Q: The target is a double-stranded DNA-binding protein from Nitrososphaerota: MSEDKELEMLKQKKIKELMKRIENQNKQINPKDILLTRLVDRGDEVLKIAETHYPKETEHIVNQLIQLIKDGKINNSVSGGELLSVFRNAGLRITVPTSISVSKDGKMTSLSDKLKGKKE

The starting binder is a nanobody: EVQLVESGGGLVQPGGSLTLSCAASGFTISDFDAAWYRQAPGKKRELVAGVYGNGSTNYMDSVKGRFTISRDNAKNSVYLQMNSLRAEDTAVYYCAAWGNDSSGKYRFYWGQGTLVTVSS

Here is the predicted structure of the unmutated complex.
């Protein structure tokens, strides 16, 4: 009886067709993913809020953060508190849920200093 | 030669589990950020889960508590444990890695994908 073999052949054909479509779509790399994989402690929520209220300013800041990551100048995660401080230091007035902590130590200052573009 | 090779996809019933594997060759995966993406037919590719070189992880909201990304440095591999699978998890799953290589150049690598189908 070949019903299981026919089903398996159909599955293989559909799998190959799907993979081919996905390959064509994957040629478009979204650079923002470089930042998104580094966001922790509700950093993605902070980013969404910033994009909603300040789309142009947020895009510029995100691109700078991406470049710092690509240059090896940001090697760790970026928390929601760190990202919030970055946006507020840039003058963006962002309201977030009260449970997101804003960093109170020198870590926030260091990230802001890196964004100001000290180059060696 | 640099490669990422995904495996572990298949057909599973709702509520079931699968483990996806991504074996890296030609580079050391733990030196890079790594992630699983998925793409359903007719939809944009989306980030599912990521792991940094320092071991920090993040997840998209719809998979939190159900999926776990992990890395095994001895096997030069990244895994995605998928539990409590739903029909909406049906997609081609891609492994990706990015970061600075030993020459200082920023690299972005993709696998070919592995199909996950959740259907009763």
């Amino acid at each position: 009886m070949s019903e299981d073999k026919e089903l398996e052949m159909l599955k293989q054909k559909k799998i190959k067709e799907l993979m081919k479509r996905i390959e064509n779509q994957n040629k478009q790399i979204n650079p923002k993913d470089i930042l998104l994989t580094r966001l922790v402690d509700r950093g993605d929520e902070v980013l969404k809020i910033a994009e909603t209220h300040y789309p142009k300013e947020t895009e510029h800041i995100v691109n700078q953060l991406i470049q710092l990551i690509k240059d090896g100048k940001i090697n760790n995660s970026v928390s929601g508190g760190e990202l919030l401080s970055v946006f507020r230091n840039a003058g963006l007035r962002i309201t977030v849920p009260t449970s997101i902590s804003v960093s109170k130590d020198g870590k926030m200052t260091s990230l802001s200093d890196k964004l100001k573009g000290k180059k060696e | 030669e640099v490669q990422l090779v995904e495996s572990g996809g298949g057909l599973v019933q709702p509520g079931g589990s699968l483990t996806l594997s991504c074996a890296a060759s030609g580079f050391t995966i733990s030196d890079f950020d790594a992630a699983w993406y998925r793409q359903a037919p007719g939809k944009k590719r989306e980030l599912v889960a990521g792991v940094y070189g320092n071991g920090s992880t993040n997840y998209m909201d719809s998979v939190k508590g159900r999926f776990t990304i992990s890395r095994d440095n001895a096997k030069n591999s990244v895994y995605l444990q998928m539990n409590s699978l739903r029909a909406e998890d049906t997609a081609v799953y891609y492994c990706a890695a990015w970061g600075n290589d030993s020459s200082g150049k920023y690299r972005f690598y993709w696998g070919q994908g592995t199909l996950v189908t959740v259907s009763s």

How does it sit?

A: Every structure and binding effect described here is computed, not measured. Numbering runs sequentially along each chain, without an antibody scheme. The nanobody's Asp33 forms a salt bridge with target Arg38, and its Trp98 lies against Ile34 and Thr37 on the same target helix. The framework joins in, with Tyr37 and Arg45 meeting the target's own Asp33.

Q: What does mutating the binder's alanine 35 to glycine do?

A: Ala35, in CDR1, only grazes target Thr37. The calculation strongly disfavors the variant, which has no reliable pose. Glycine may loosen the nanobody's strand; the faint contact alone hardly explains it.

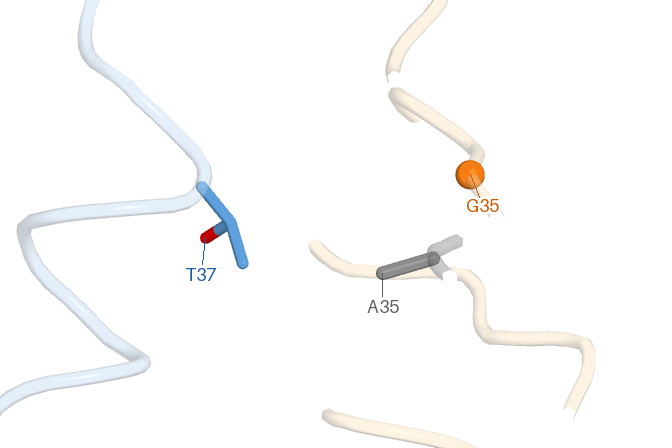
Alanine 35 to glycine near target Thr37, with the old side chain gray, the new orange and the target blue. Each close-up shows one of several predicted models, with close polar atoms joined by dashes; the text follows the consensus of the predictions, so the two can differ.

Q: And aspartate 33 to asparagine?

A: This CDR1 aspartate pairs with target Arg38. The mutation is strongly disfavored, leaving the placement uncertain. Asparagine is similar in size but neutral, so the charge probably matters.

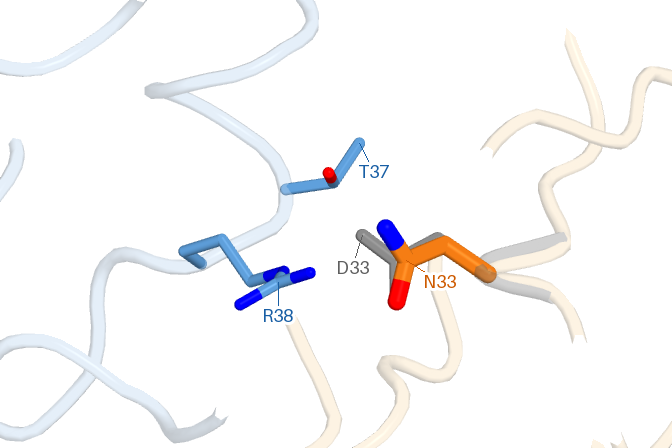
Aspartate 33 to asparagine, overlaid on the earlier pose, with target Thr37 and Arg38.

Q: What about asparagine 54 to glycine?

A: Asn54, in CDR2, brushes target Ser77. The calculation favors glycine, and this variant becomes the baseline for comparison. Gly54 makes no lasting contact, and the pose shifts: binder Tyr52 stops packing against target Thr37, and binder Asn58 loses its hydrogen bond to target Leu36. Glycine may ease the loop's turn.

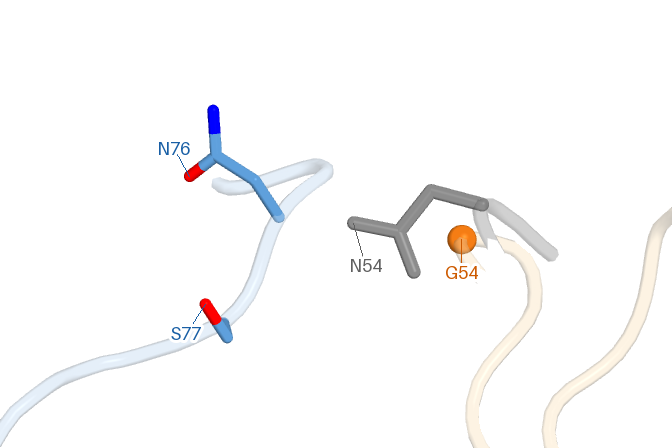
Asparagine 54 to glycine near target Asn76 and Ser77.

Q: Tyrosine 106 to valine?

A: Tyr106, in CDR3, rests on target Ile34 and Lys70. Valine is heavily disfavored, and no dependable pose emerges. It is probably too short to cover that surface.

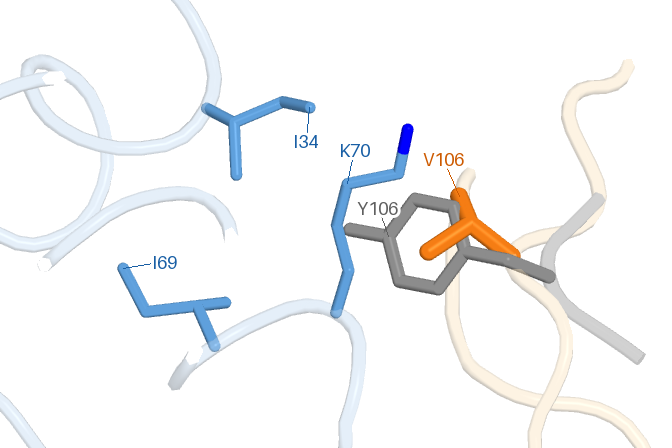
Tyrosine 106 to valine, overlaid on the earlier pose, with target Ile34, Ile69 and Lys70.

Q: How does aspartate 33 to tryptophan fare?

A: It replaces the partner of target Arg38. The calculation strongly disfavors it and cannot place the binder reliably. The lost charge is again the likely cause, perhaps compounded by bulk.

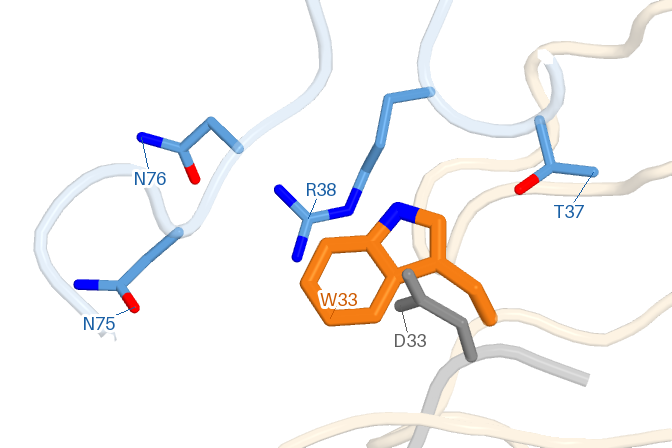
Aspartate 33 to tryptophan near target Thr37 and Arg38.

Q: Aspartate 33 to lysine, together with phenylalanine 108 to isoleucine?

A: The aspartate meets target Arg38, while Phe108, in CDR3, covers target Ile29 and Ile34. The pair is strongly disfavored, with no trustworthy pose. Lysine could repel the arginine, but the two effects cannot be separated.

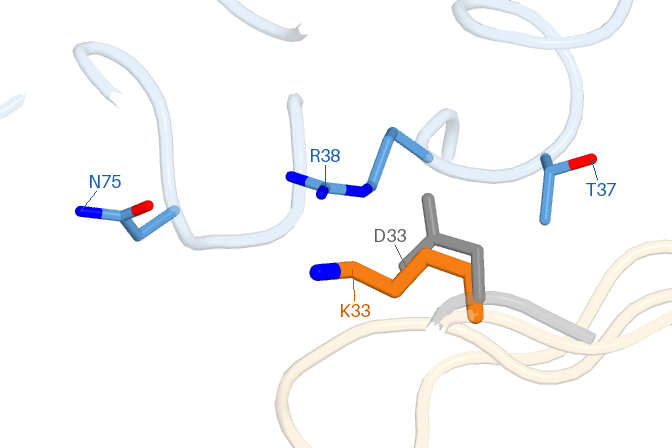
Aspartate 33 to lysine, overlaid on the earlier pose, with target Thr37 and Arg38.

Q: And phenylalanine 108 to asparagine?

A: This removes the ring from those two target isoleucines. It is favored and joins Gly54 in the baseline. Asn108 still touches target Ile29 and hydrogen-bonds to the backbone of target Lys27, while binder Asn58 regains its bond to target Leu36. A small amide may suit the exposed backbone of the target's loop.

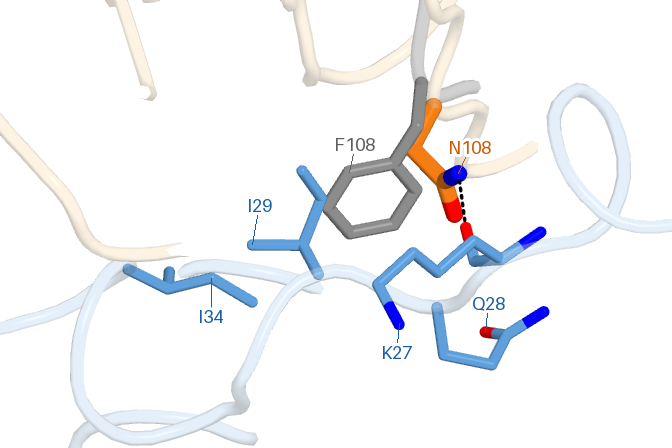
Phenylalanine 108 to asparagine near target Lys27, Ile29 and Ile34.

Q: What of asparagine 100 to tyrosine?

A: Asn100, in CDR3, hydrogen-bonds to the backbone of target Lys70. The calculation disfavors tyrosine, even though it bonds to the backbones of target Lys70, Asp71 and Gly72 and leans on the first two. The contacts don't explain the setback.

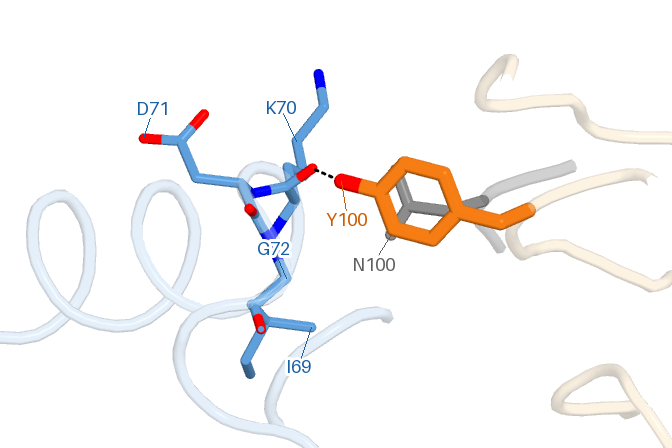
Asparagine 100 to tyrosine near target Lys70, Asp71 and Gly72.

Q: Asparagine 100 to glutamine?

A: The same bond to target Lys70 is at stake. The result is about even, so the baseline stands. Glutamine keeps the bond, suggesting there is room for a longer amide.

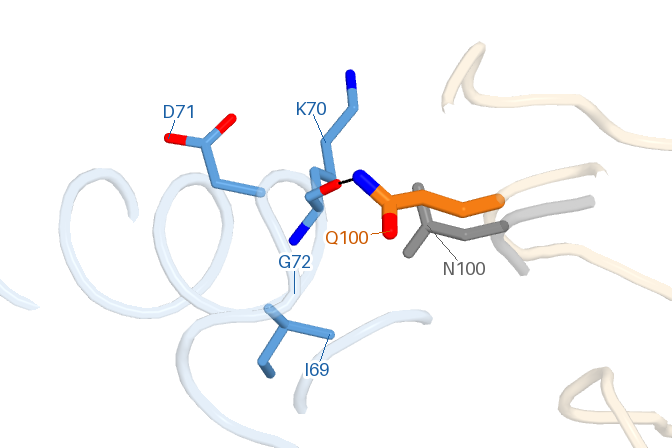
Asparagine 100 to glutamine near target Lys70, Asp71 and Gly72.

Q: How about alanine 34 to methionine?

A: Ala34, in CDR1, has no persistent target contact. Methionine is favored and carried forward. It makes no lasting contact either, but binder Asp33 now touches target Thr37, and binder Asn58 loses its bonds to the backbones of target Leu36 and Thr37. Methionine may fill the nanobody's core and steady the loop.

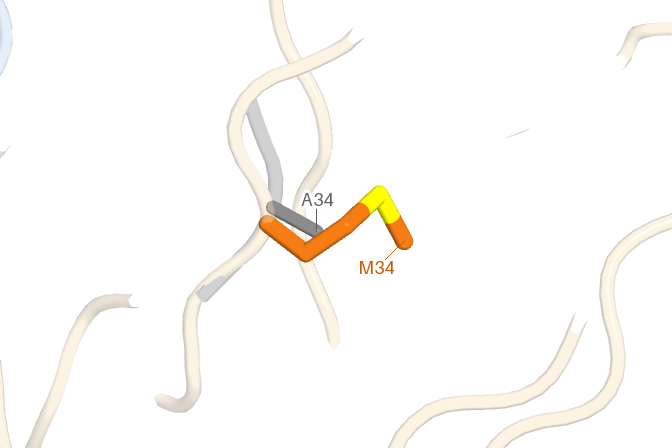
Alanine 34 to methionine, with no target residue near enough to draw.

Q: Glycine 50 to asparagine?

A: Gly50, in CDR2, just reaches target Thr37. The variant is disfavored by a wide margin. Asn50 presses on that threonine, binder Asp33 stops packing against target Thr37 and Arg38, and binder Tyr37 stops packing against target Asp33. The added side chain probably wedges the surfaces apart.

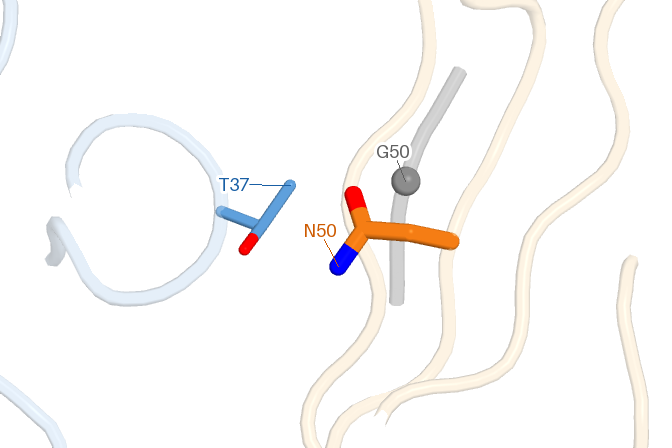
Glycine 50 to asparagine near target Thr37.

Q: And tyrosine 52 to glutamate?

A: Tyr52, in CDR2, lies across target Thr37, Arg38, Asn76 and Ser77, bonding to the backbones of target Asn75 and Ser77. The calculation is roughly indifferent, and tyrosine stays. Glu52 only skims the target, and several framework and CDR3 contacts disappear, including the bond from Asn108 to target Lys27. The ring seems to contribute less than its contacts suggest.

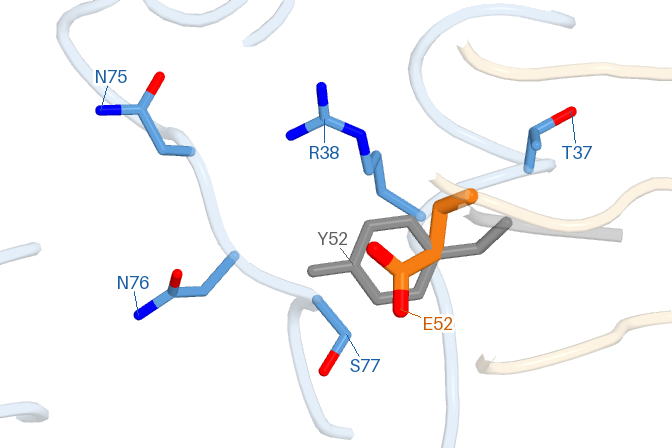
Tyrosine 52 to glutamate near target Thr37, Arg38 and Ser77.

Q: What happens with tryptophan 98 to leucine?

A: Trp98, in CDR3, spans target Ile29, Ile34 and Thr37. The calculation strongly disfavors leucine, which reaches only Ile29. The pose shifts, with binder Leu47 moving from target Asp33 to Leu36, and new CDR2 hydrogen bonds do not compensate. The broad ring probably anchors the binder on this largely nonpolar patch.

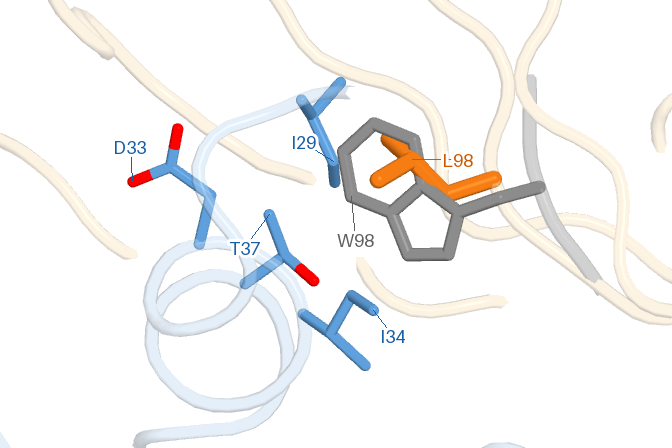
Tryptophan 98 to leucine near target Ile29, Ile34 and Thr37.

Q: Asparagine 100 to isoleucine?

A: This removes the amide that bonds to target Lys70. It is neither favored nor disfavored, and asparagine remains. Ile100 rests on target Gly72, while binder Tyr52 stops packing against target Thr37. The hydrogen bond appears replaceable.

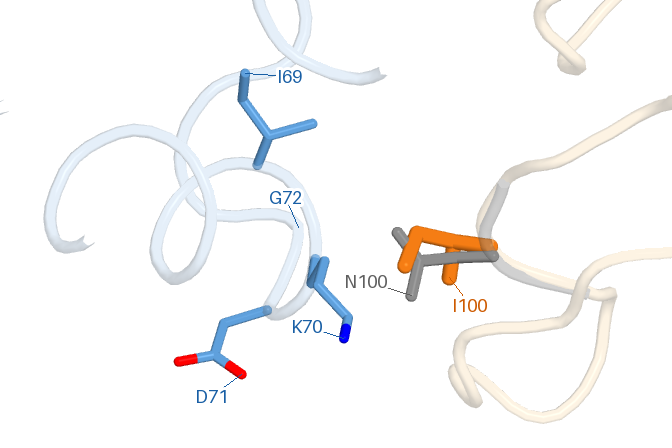
Asparagine 100 to isoleucine near target Lys70 and Gly72.

Q: Tyrosine 52 to glycine, together with tyrosine 106 to tryptophan?

A: Tyr52 covers the target around Arg38 and Ser77, and Tyr106 touches target Ile34 and Lys70. The calculation favors the pair, and both enter the baseline. Trp106 keeps those contacts and adds target Ile69, while Gly52 scarcely meets target Thr37. Binder Ser56 now bonds to that threonine's backbone and touches target Arg38, and binder Asn58 settles against target Leu36. A larger ring may fit better while glycine lets CDR2 approach, but neither mutation can take the credit alone.

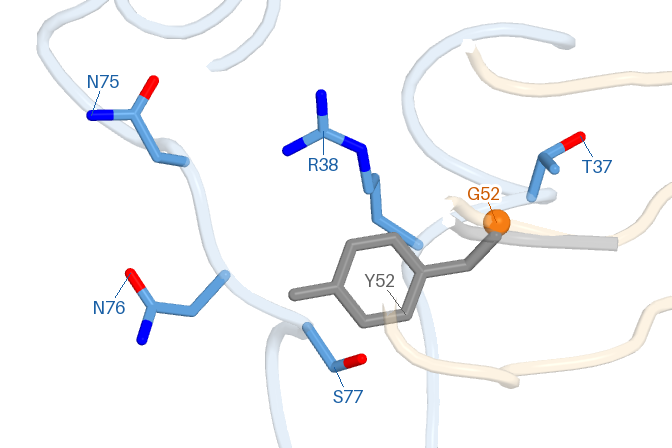
Tyrosine 52 to glycine near target Thr37, Arg38 and Ser77.

Q: And asparagine 58 to glutamine?

A: Asn58, in CDR2, sits against target Leu36. The outcome is essentially unchanged, so the baseline holds. Gln58 keeps the contact, and its extra length apparently adds little.

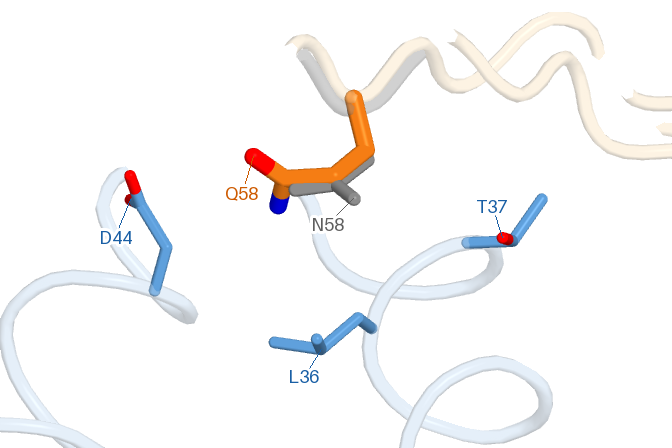
Asparagine 58 to glutamine near target Leu36, Thr37 and Asp44.

Q: Which design ranks highest overall?

A: The one carrying Met34, Gly52, Gly54, Trp106 and Asn108, which the calculation strongly favors over the start: EVQLVESGGGLVQPGGSLTLSCAASGFTISDFDMAWYRQAPGKKRELVAGVGGGGSTNYMDSVKGRFTISRDNAKNSVYLQMNSLRAEDTAVYYCAAWGNDSSGKWRNYWGQGTLVTVSS

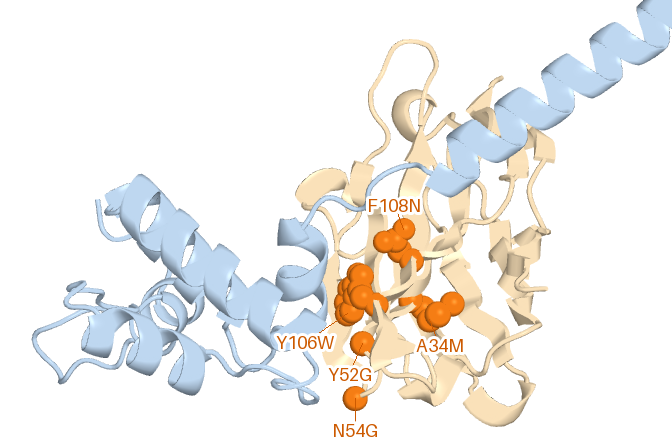
The final complex, with the target pale blue, the binder pale orange and side chains differing from the start as orange spheres.

Q: What does this target want from a binder?

A: The predictions favor a negative charge at binder position 33, facing target Arg38, and large aromatics at 98 and 106, covering the target's Ile29, Ile34 and Ile69. In the confidently modelled final complex, framework Tyr37, Arg45, Leu47 and Trp110 extend the interface along the target between Asn24 and Asp33.

Around those anchors, the predictions favor methionine at binder position 34, glycine at 54 and asparagine at 108, with glycine at 52 supported only alongside Trp106. Position 58 tolerates glutamine, and 100 accepts glutamine or isoleucine. They argue against tyrosine at 100, glycine at 35, crowding target Thr37 from position 50, trading either aromatic anchor for a smaller aliphatic side chain, and removing the negative charge at 33.